The starting design is an 84-residue minibinder that lays two helices against its target, a response regulator receiver protein from Aciduliprofundum (the sequence may be one domain of it).

Target sequence: MNKLLLADDSELFYKFLRDVLKKEGIEIIWAKNKKEAIEKFKEEKPDIVLVDIILSDSNGIDVIKEIKALDKDANIMVISGLDKQDVIKEALDAGARDYIVKNVSPKYFREEILKALKT

Starting design: SPRRLTARERRRIFRIRKRELDALFVRERDAIRAEFAERRRAIRASGDGSDEALAAVDAHEREMLSKLQSYYNIFLQELEDLAQ

This is the structural model for those sequences.
Amino acid sequence: MNKLLLADDSELFYKFLRDVLKKEGIEIIWAKNKKEAIEKFKEEKPDIVLVDIILSDSNGIDVIKEIKALDKDANIMVISGLDKQDVIKEALDAGARDYIVKNVSPKYFREEILKALKT
Amino acid sequence: SPRRLTARERRRIFRIRKRELDALFVRERDAIRAEFAERRRAIRASGDGSDEALAAVDAHEREMLSKLQSYYNIFLQELEDLAQ
Repeated sequence: MNKLLLADDSELFYKFLRDVLKKEGIEIIWAKNKKEAIEKFKEEKPDIVLVDIILSDSNGIDVIKEIKALDKDANIMVISGLDKQDVIKEALDAGARDYIVKNVSPKYFREEILKALKT
Repeated sequence: SPRRLTARERRRIFRIRKRELDALFVRERDAIRAEFAERRRAIRASGDGSDEALAAVDAHEREMLSKLQSYYNIFLQELEDLAQ
């Protein structure tokens, strides 16, 4: 069973993601802040990490950097409501493999996550 | 075997799920507003009421609210698709 770590402080988005992936046999581990994300990454060894850049208490770039310091092969995708190219580039430079910009359909969202799990 | 839901059943499920989504959105929106109001109070209490510091807090609050709205819109679309 694949494990997905979500680093996002929105319960609303957590519930959305759970609904979108409910038939895919993916366990979703929810981290509401940077500290939880790092702790749960170490504890759960997830197959993919999904990070929102905008967090209330931290910068999602810092989450990416710290996870990559723990595991250089960590599979990290960014989910962003931002369309600022410099922030997206910074996330990729920090080690994210890819990003999903807002406005994607739930089906596209699901397929991008499943594609990322295949590598 | 799972039977197909009727249109009436799908509309009922949609109304229930939308009510829950709307309640969660309001709760999270209000929590964001309260947190950032507290940050503004802390800046003013420190004696550093610089326009730049307060503008940065306002911009961050706008980003958080925009993020929440984006997630709400995505989830609402999923609920609407399921009701069709």

Binder helix 1 mainly meets target S10, E11 and L12, with additional contacts to D19 and the backbone of S56. Helix 2 runs from the target's I54–S56 loop, past the acidic cluster of D8, D9 and D52, to F16 and P106. Both helices touch target L12.

All structures described here, and every gain, loss or neutral result, are computed estimates rather than measurements. Each step alters the parent sequence, meaning the best design up to that point, and is compared with it.

## Step 1: E28L

With E28L in helix 1, predicted affinity falls sharply. In the parent, binder E28 hydrogen-bonds to target S10 and to the backbone of E11 and L12. The variant cannot be placed reliably, but leucine cannot accept these bonds, which probably matter more than any repulsion between E28 and target E11.

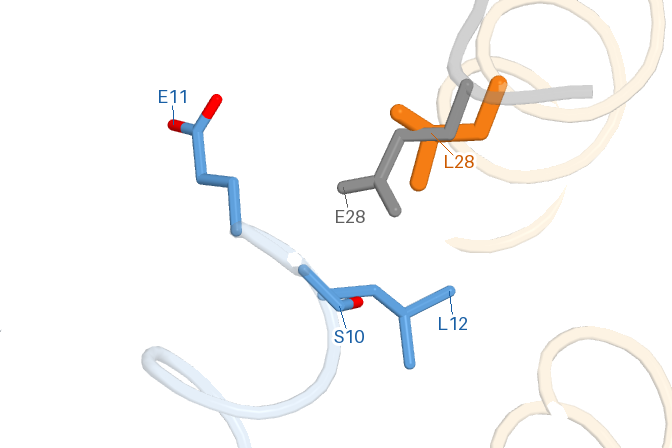
E28L overlaid on the parent's pose near target S10, E11 and L12, with the old side chain gray, the new one orange and target residues blue. In every panel, a dashed line is a polar contact in that particular model; the text follows the consensus of the predictions, so the two can differ.

## Step 2: L24F

The L24F replacement ranks far worse. Binder L24 rests against target E11 and L12, whereas the variant yields no trustworthy binding geometry. Both side chains are hydrophobic, so the likely problem is the size and rigidity of the ring.

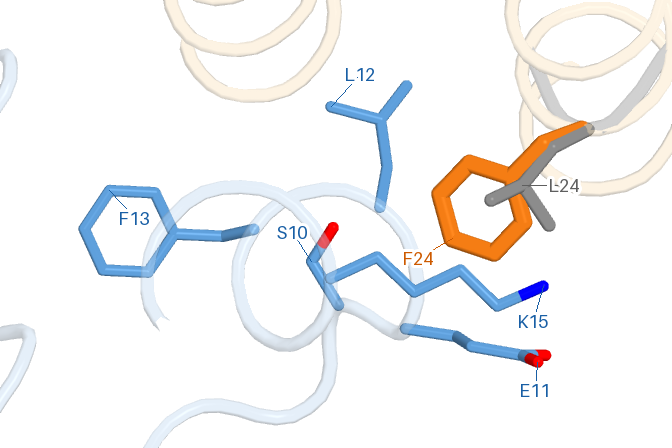
L24F overlaid on the parent's pose beside target E11, L12 and K15.

## Step 3: R39A

Predicted affinity increases greatly with R39A. Binder R39, in helix 1, hydrogen-bonds to the backbone of target S56, while alanine makes no lasting contact. New contacts appear along helix 2, from K67 to target I54, I74 to S105 and E78 to F16. The binder may settle differently, although the contacts do not clearly explain so large a gain. R39A is carried forward.

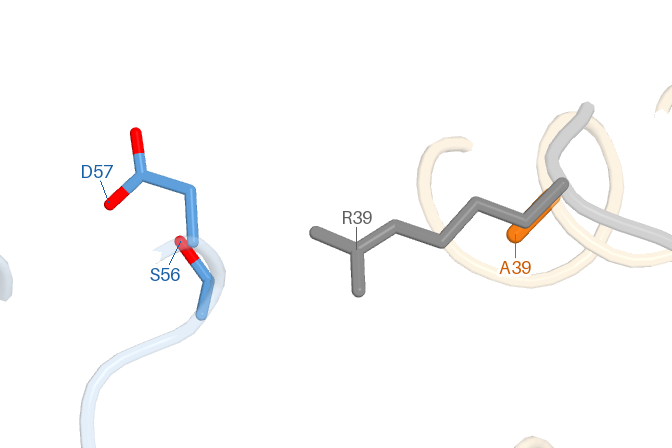
R39A next to target S56 and D57.

## Step 4: E78F

The next replacement, E78F in helix 2, is expected to help. Binder E78 touches target F16 and P106 but holds a negative charge close to D19. Phenylalanine keeps those contacts and also lies against D19 and V20, while binder F75 loses touch with D19. Removing the like charge and covering a largely nonpolar patch plausibly both contribute. The parent now carries R39A and E78F.

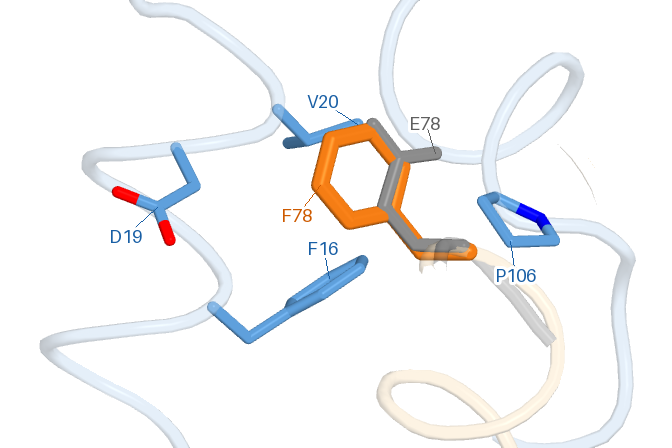
E78F among target F16, D19, V20 and P106.

## Step 5: V57N

V57N leaves predicted affinity essentially unchanged. Neither valine nor asparagine at this helix 2 position contacts the target consistently, so the change in polarity has little to act on. The parent keeps V57.

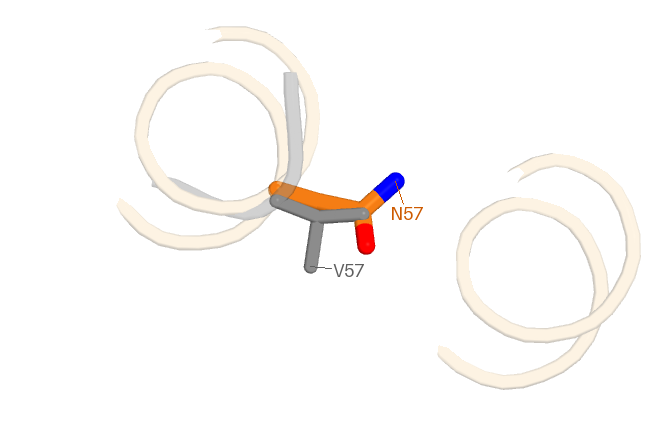
V57N, with no target residue near enough to be drawn.

## Step 6: F75L

For F75L, the predicted effect is strongly negative. Binder F75, in helix 2, spans L12, K15 and F16 on a target helix. The variant's placement is too uncertain to read contacts from, but leucine may be unable to cover the surface that a flat aromatic ring does.

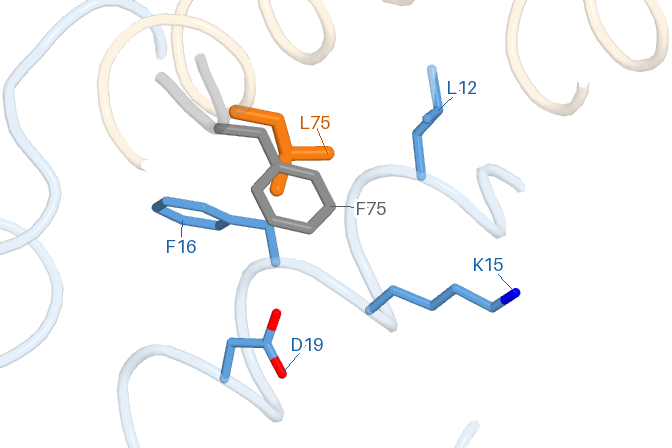
F75L facing target L12, K15, F16 and D19.

## Step 7: Y71F

Y71F ranks far below the parent. Binder Y71, in helix 2, lies against target D8, S10, F13 and K102 and hydrogen-bonds to D8 and D52. No dependable pose emerges for the variant. Since phenylalanine lacks only the hydroxyl, the bonds to these aspartates appear to be central.

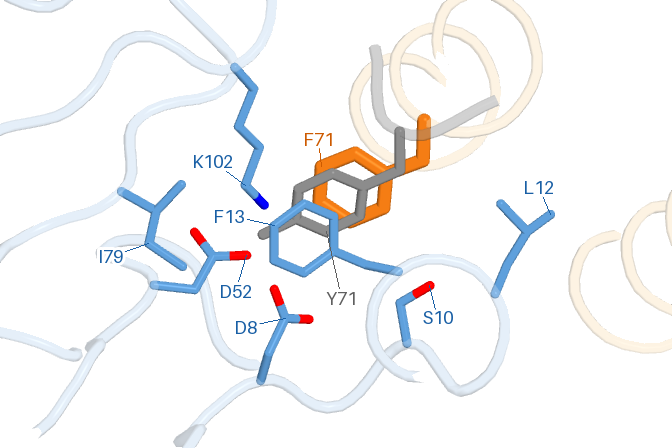
Y71F near target D8, S10, F13, D52 and K102.

## Step 8: E63D

The predicted effect of E63D is neutral. Like the glutamate, the shorter aspartate touches target I54 from helix 2, and it adds a salt bridge with K84. Binder R27 also no longer sits near the like charge of target K15. Neither change brings an evident benefit, and E63 stays.

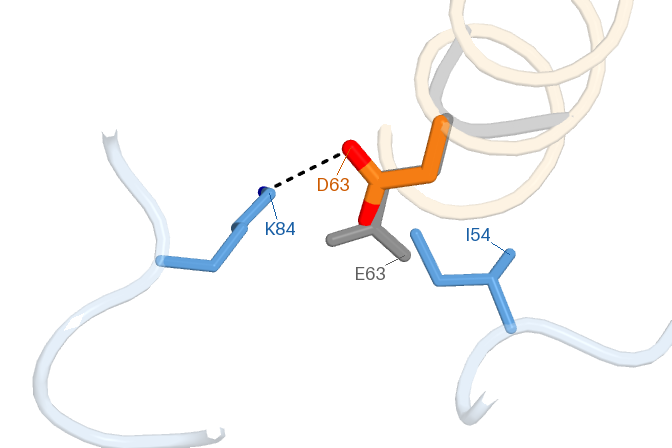
E63D with target I54 and K84.

## Step 9: I74D

Predicted affinity decreases steeply with I74D. Binder I74, in helix 2, nestles against target F16, S105, P106 and F109, whereas aspartate only grazes S105 and P106. A short, charged side chain seems poorly suited to this mostly hydrophobic patch, and contact with the phenylalanines is lost.

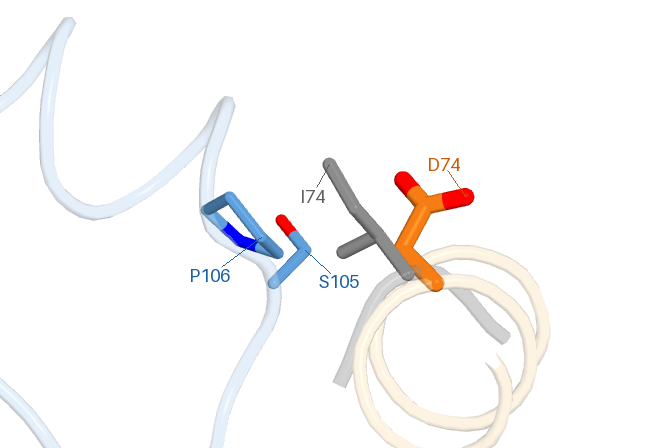
I74D near target S105 and P106, with the parent binder overlaid on the new pose.

## Step 10: F75V

F75V is expected to hurt considerably. Valine still touches target L12 and F16 but no longer reaches K15. Binder L68 loses target L12 and I74 loses S105, while Y71 gains I79. As with leucine, a smaller aliphatic group appears unable to stand in for the ring.

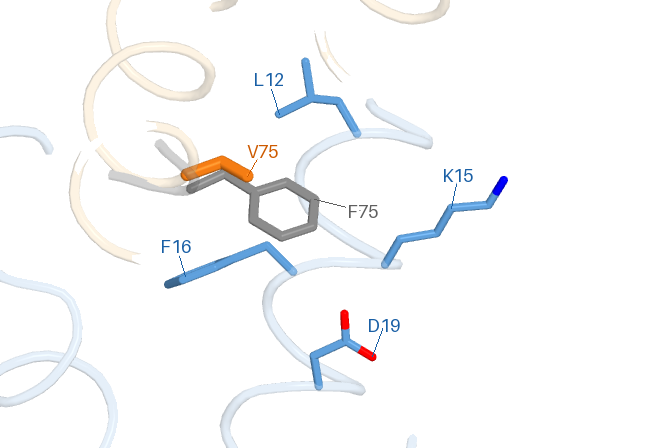
F75V opposite target L12, K15, F16 and D19.

## Step 11: H60A

The design ranks worse with H60A. Binder H60, in helix 2, hydrogen-bonds to the backbone of target L55 and rests on S56, and alanine does neither. Binder M64, a turn away, also loses its contacts with target I54, L55 and S56. The histidine therefore seems to hold this part of the helix against the loop.

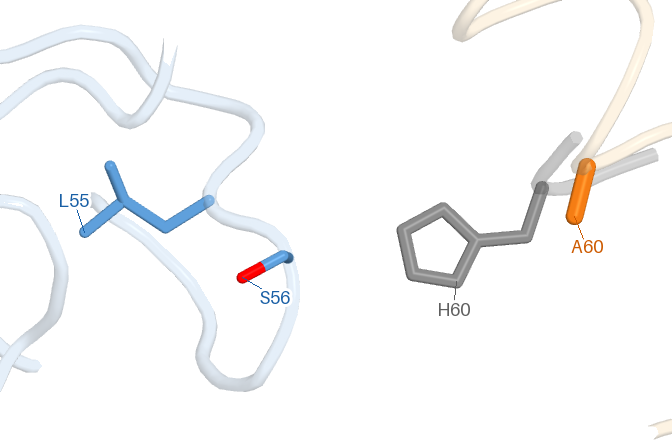
H60A beside target L55 and S56.

## Step 12: Y71L

Y71L makes predicted affinity fall a long way. Leucine retains contact with target F13 and K102 but gives up S10 and the hydrogen bonds to D8 and D52. Helix 2 appears to shift: binder H60 detaches from target L55 and S56, M64 leaves I54, and K67 comes near the like charge of K102. New contacts from binder E63 to target L82 and I74 to N103 do not compensate. Both replacements of Y71 point to a need for its hydroxyl.

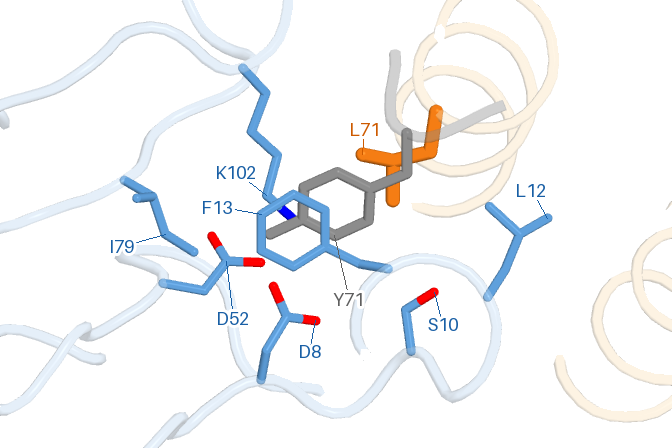
Y71L near target D8, S10, F13, D52 and K102.

## Step 13: R17W, E28D and L68G

Together, R17W, E28D and L68G rank far worse. In the parent, binder R17 forms a salt bridge with target D19, E28 bonds to the S10–L12 segment, and L68 touches L12. The variant has no well-defined position on the target. Tryptophan removes a charge, aspartate shortens the reach of the carboxylate, and glycine removes packing and tends to weaken helices. Any of these could be responsible.

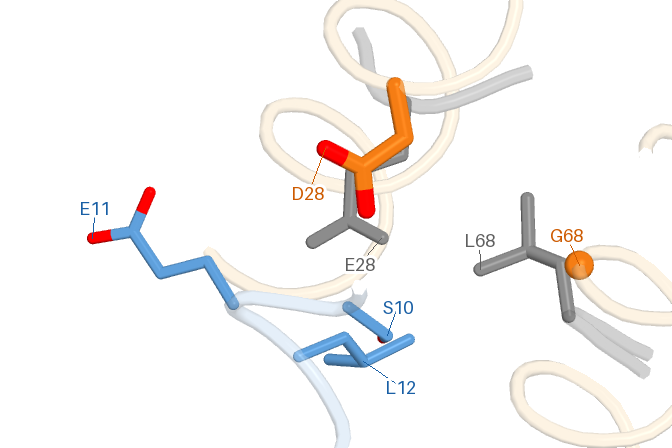
E28D and L68G around target S10, E11 and L12.

## Step 14: A39R, I74L and F75Y

Predicted affinity rises with the combination of A39R, I74L and F75Y. The restored binder R39 hydrogen-bonds to target S56, including its backbone, where alanine had no stable contact. L74 keeps target F16, P106 and F109 but not S105. Y75 preserves the ring's contacts with target L12, K15 and F16 and adds a hydrogen bond to D19.

That bond is a plausible source of the gain, but no replacement is isolated here, and arginine's return need not be helpful given step 3. All three are carried forward, alongside E78F.

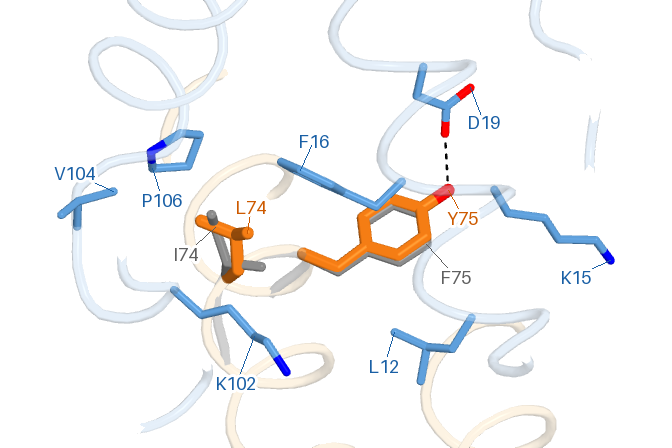
I74L and F75Y against target L12, K15, F16, D19 and P106.

## Step 15: E63K

With E63K, the design ranks about level with the parent. Binder K63 touches target I54 just as glutamate does. Aspartate was also neutral, so charge seems to matter little at this position. The replacement is not kept.

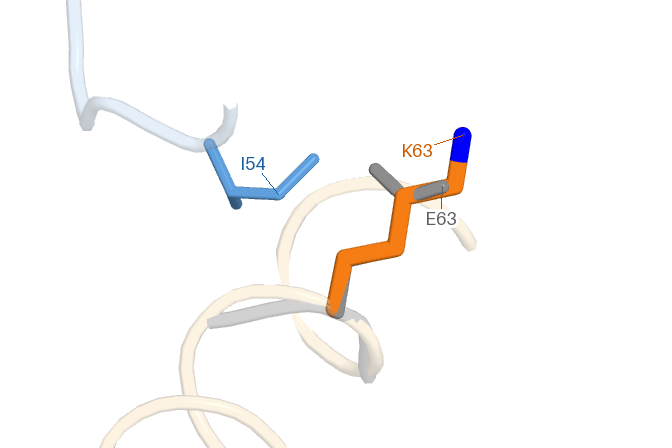
E63K alongside target I54.

## Step 16: F25M

F25M in helix 1 makes no appreciable difference to predicted affinity. Methionine takes over the phenylalanine's contact with target L12, and binder E63 gains a salt bridge with target K84. A flexible nonpolar side chain apparently serves as well as a ring here. The parent retains F25.

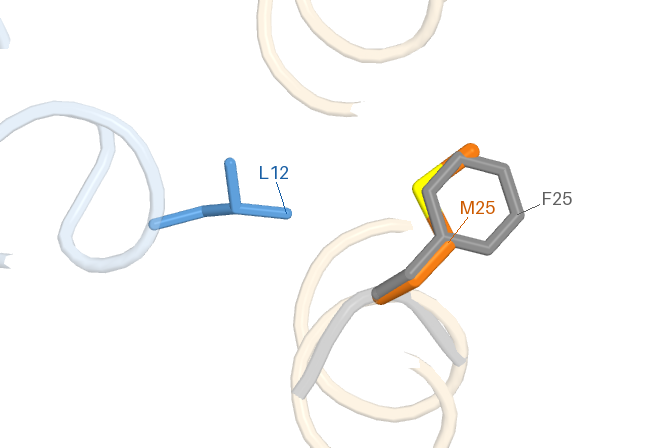
F25M next to target L12.

## Step 17: L21Y

Predicted affinity decreases with L21Y in helix 1. Binder L21 touches target L12, whereas tyrosine instead lies against K15 and hydrogen-bonds to D19. The salt bridge from binder E63 to target K84 appears again. These gains seem not to offset a poorer fit around L12, and L21 stays.

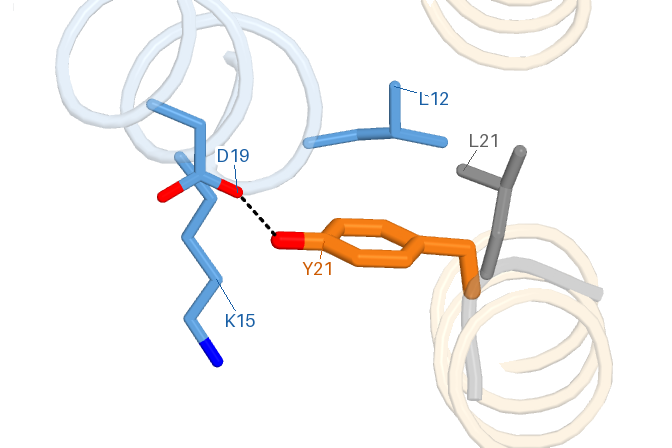
L21Y among target L12, K15 and D19.

## Step 18: L21F

The L21F replacement is expected to hurt. Phenylalanine maintains the contact with target L12, but binder Y72 loses its own. Taken with the tyrosine result, this suggests that a ring at position 21 disturbs the arrangement of binder side chains around L12. The parent is unchanged.

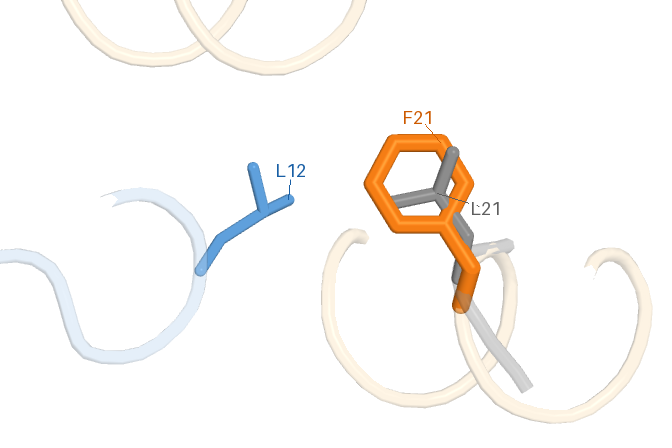
L21F beside target L12.

## Final design and target preferences

The best design overall comes from step 14. It ranks far better than the start and has a confidently predicted interface. Because R39 is restored, it differs from the start only by I74L, F75Y and E78F.

Final design: SPRRLTARERRRIFRIRKRELDALFVRERDAIRAEFAERRRAIRASGDGSDEALAAVDAHEREMLSKLQSYYNLYLQFLEDLAQ

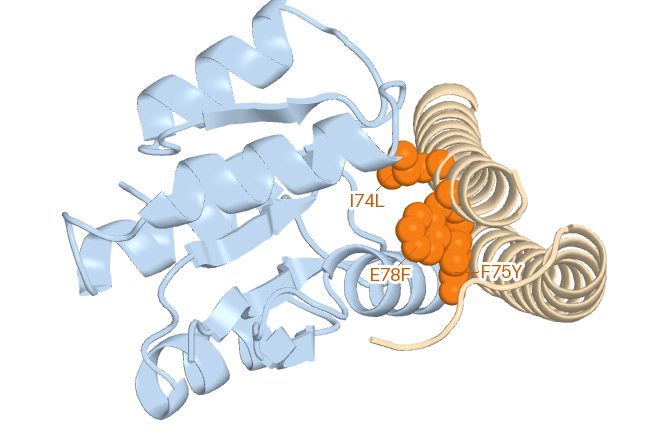
The final complex, with the target pale blue, the binder pale orange and side chains that differ from the start shown as orange spheres.

The predictions favor a binder that combines precise polar contacts with close nonpolar packing. The polar positions are Y71, whose hydroxyl meets target D8 and D52; E28, which bonds to the S10–L12 segment; and H60, which holds the I54–S56 loop. Binder K67 and R17 pair with target aspartates, although neither is tested alone.

Around target L12, the predictions prefer leucine to the aromatic residues tried at binder positions 21 and 24, while position 25 accepts phenylalanine or methionine. The surface around target F16 and P106 is best served by an aliphatic residue at binder position 74, an aromatic ring at 75 and phenylalanine at 78. Positions 57 and 63 tolerate the replacements tried, and the preference at 39 remains unresolved.

The changes predicted to be worth avoiding are removing the hydrogen-bonding groups at binder positions 28, 60 and 71, adding bulk at 21 or 24, shrinking 75, and placing an acidic side chain at 74 or 78.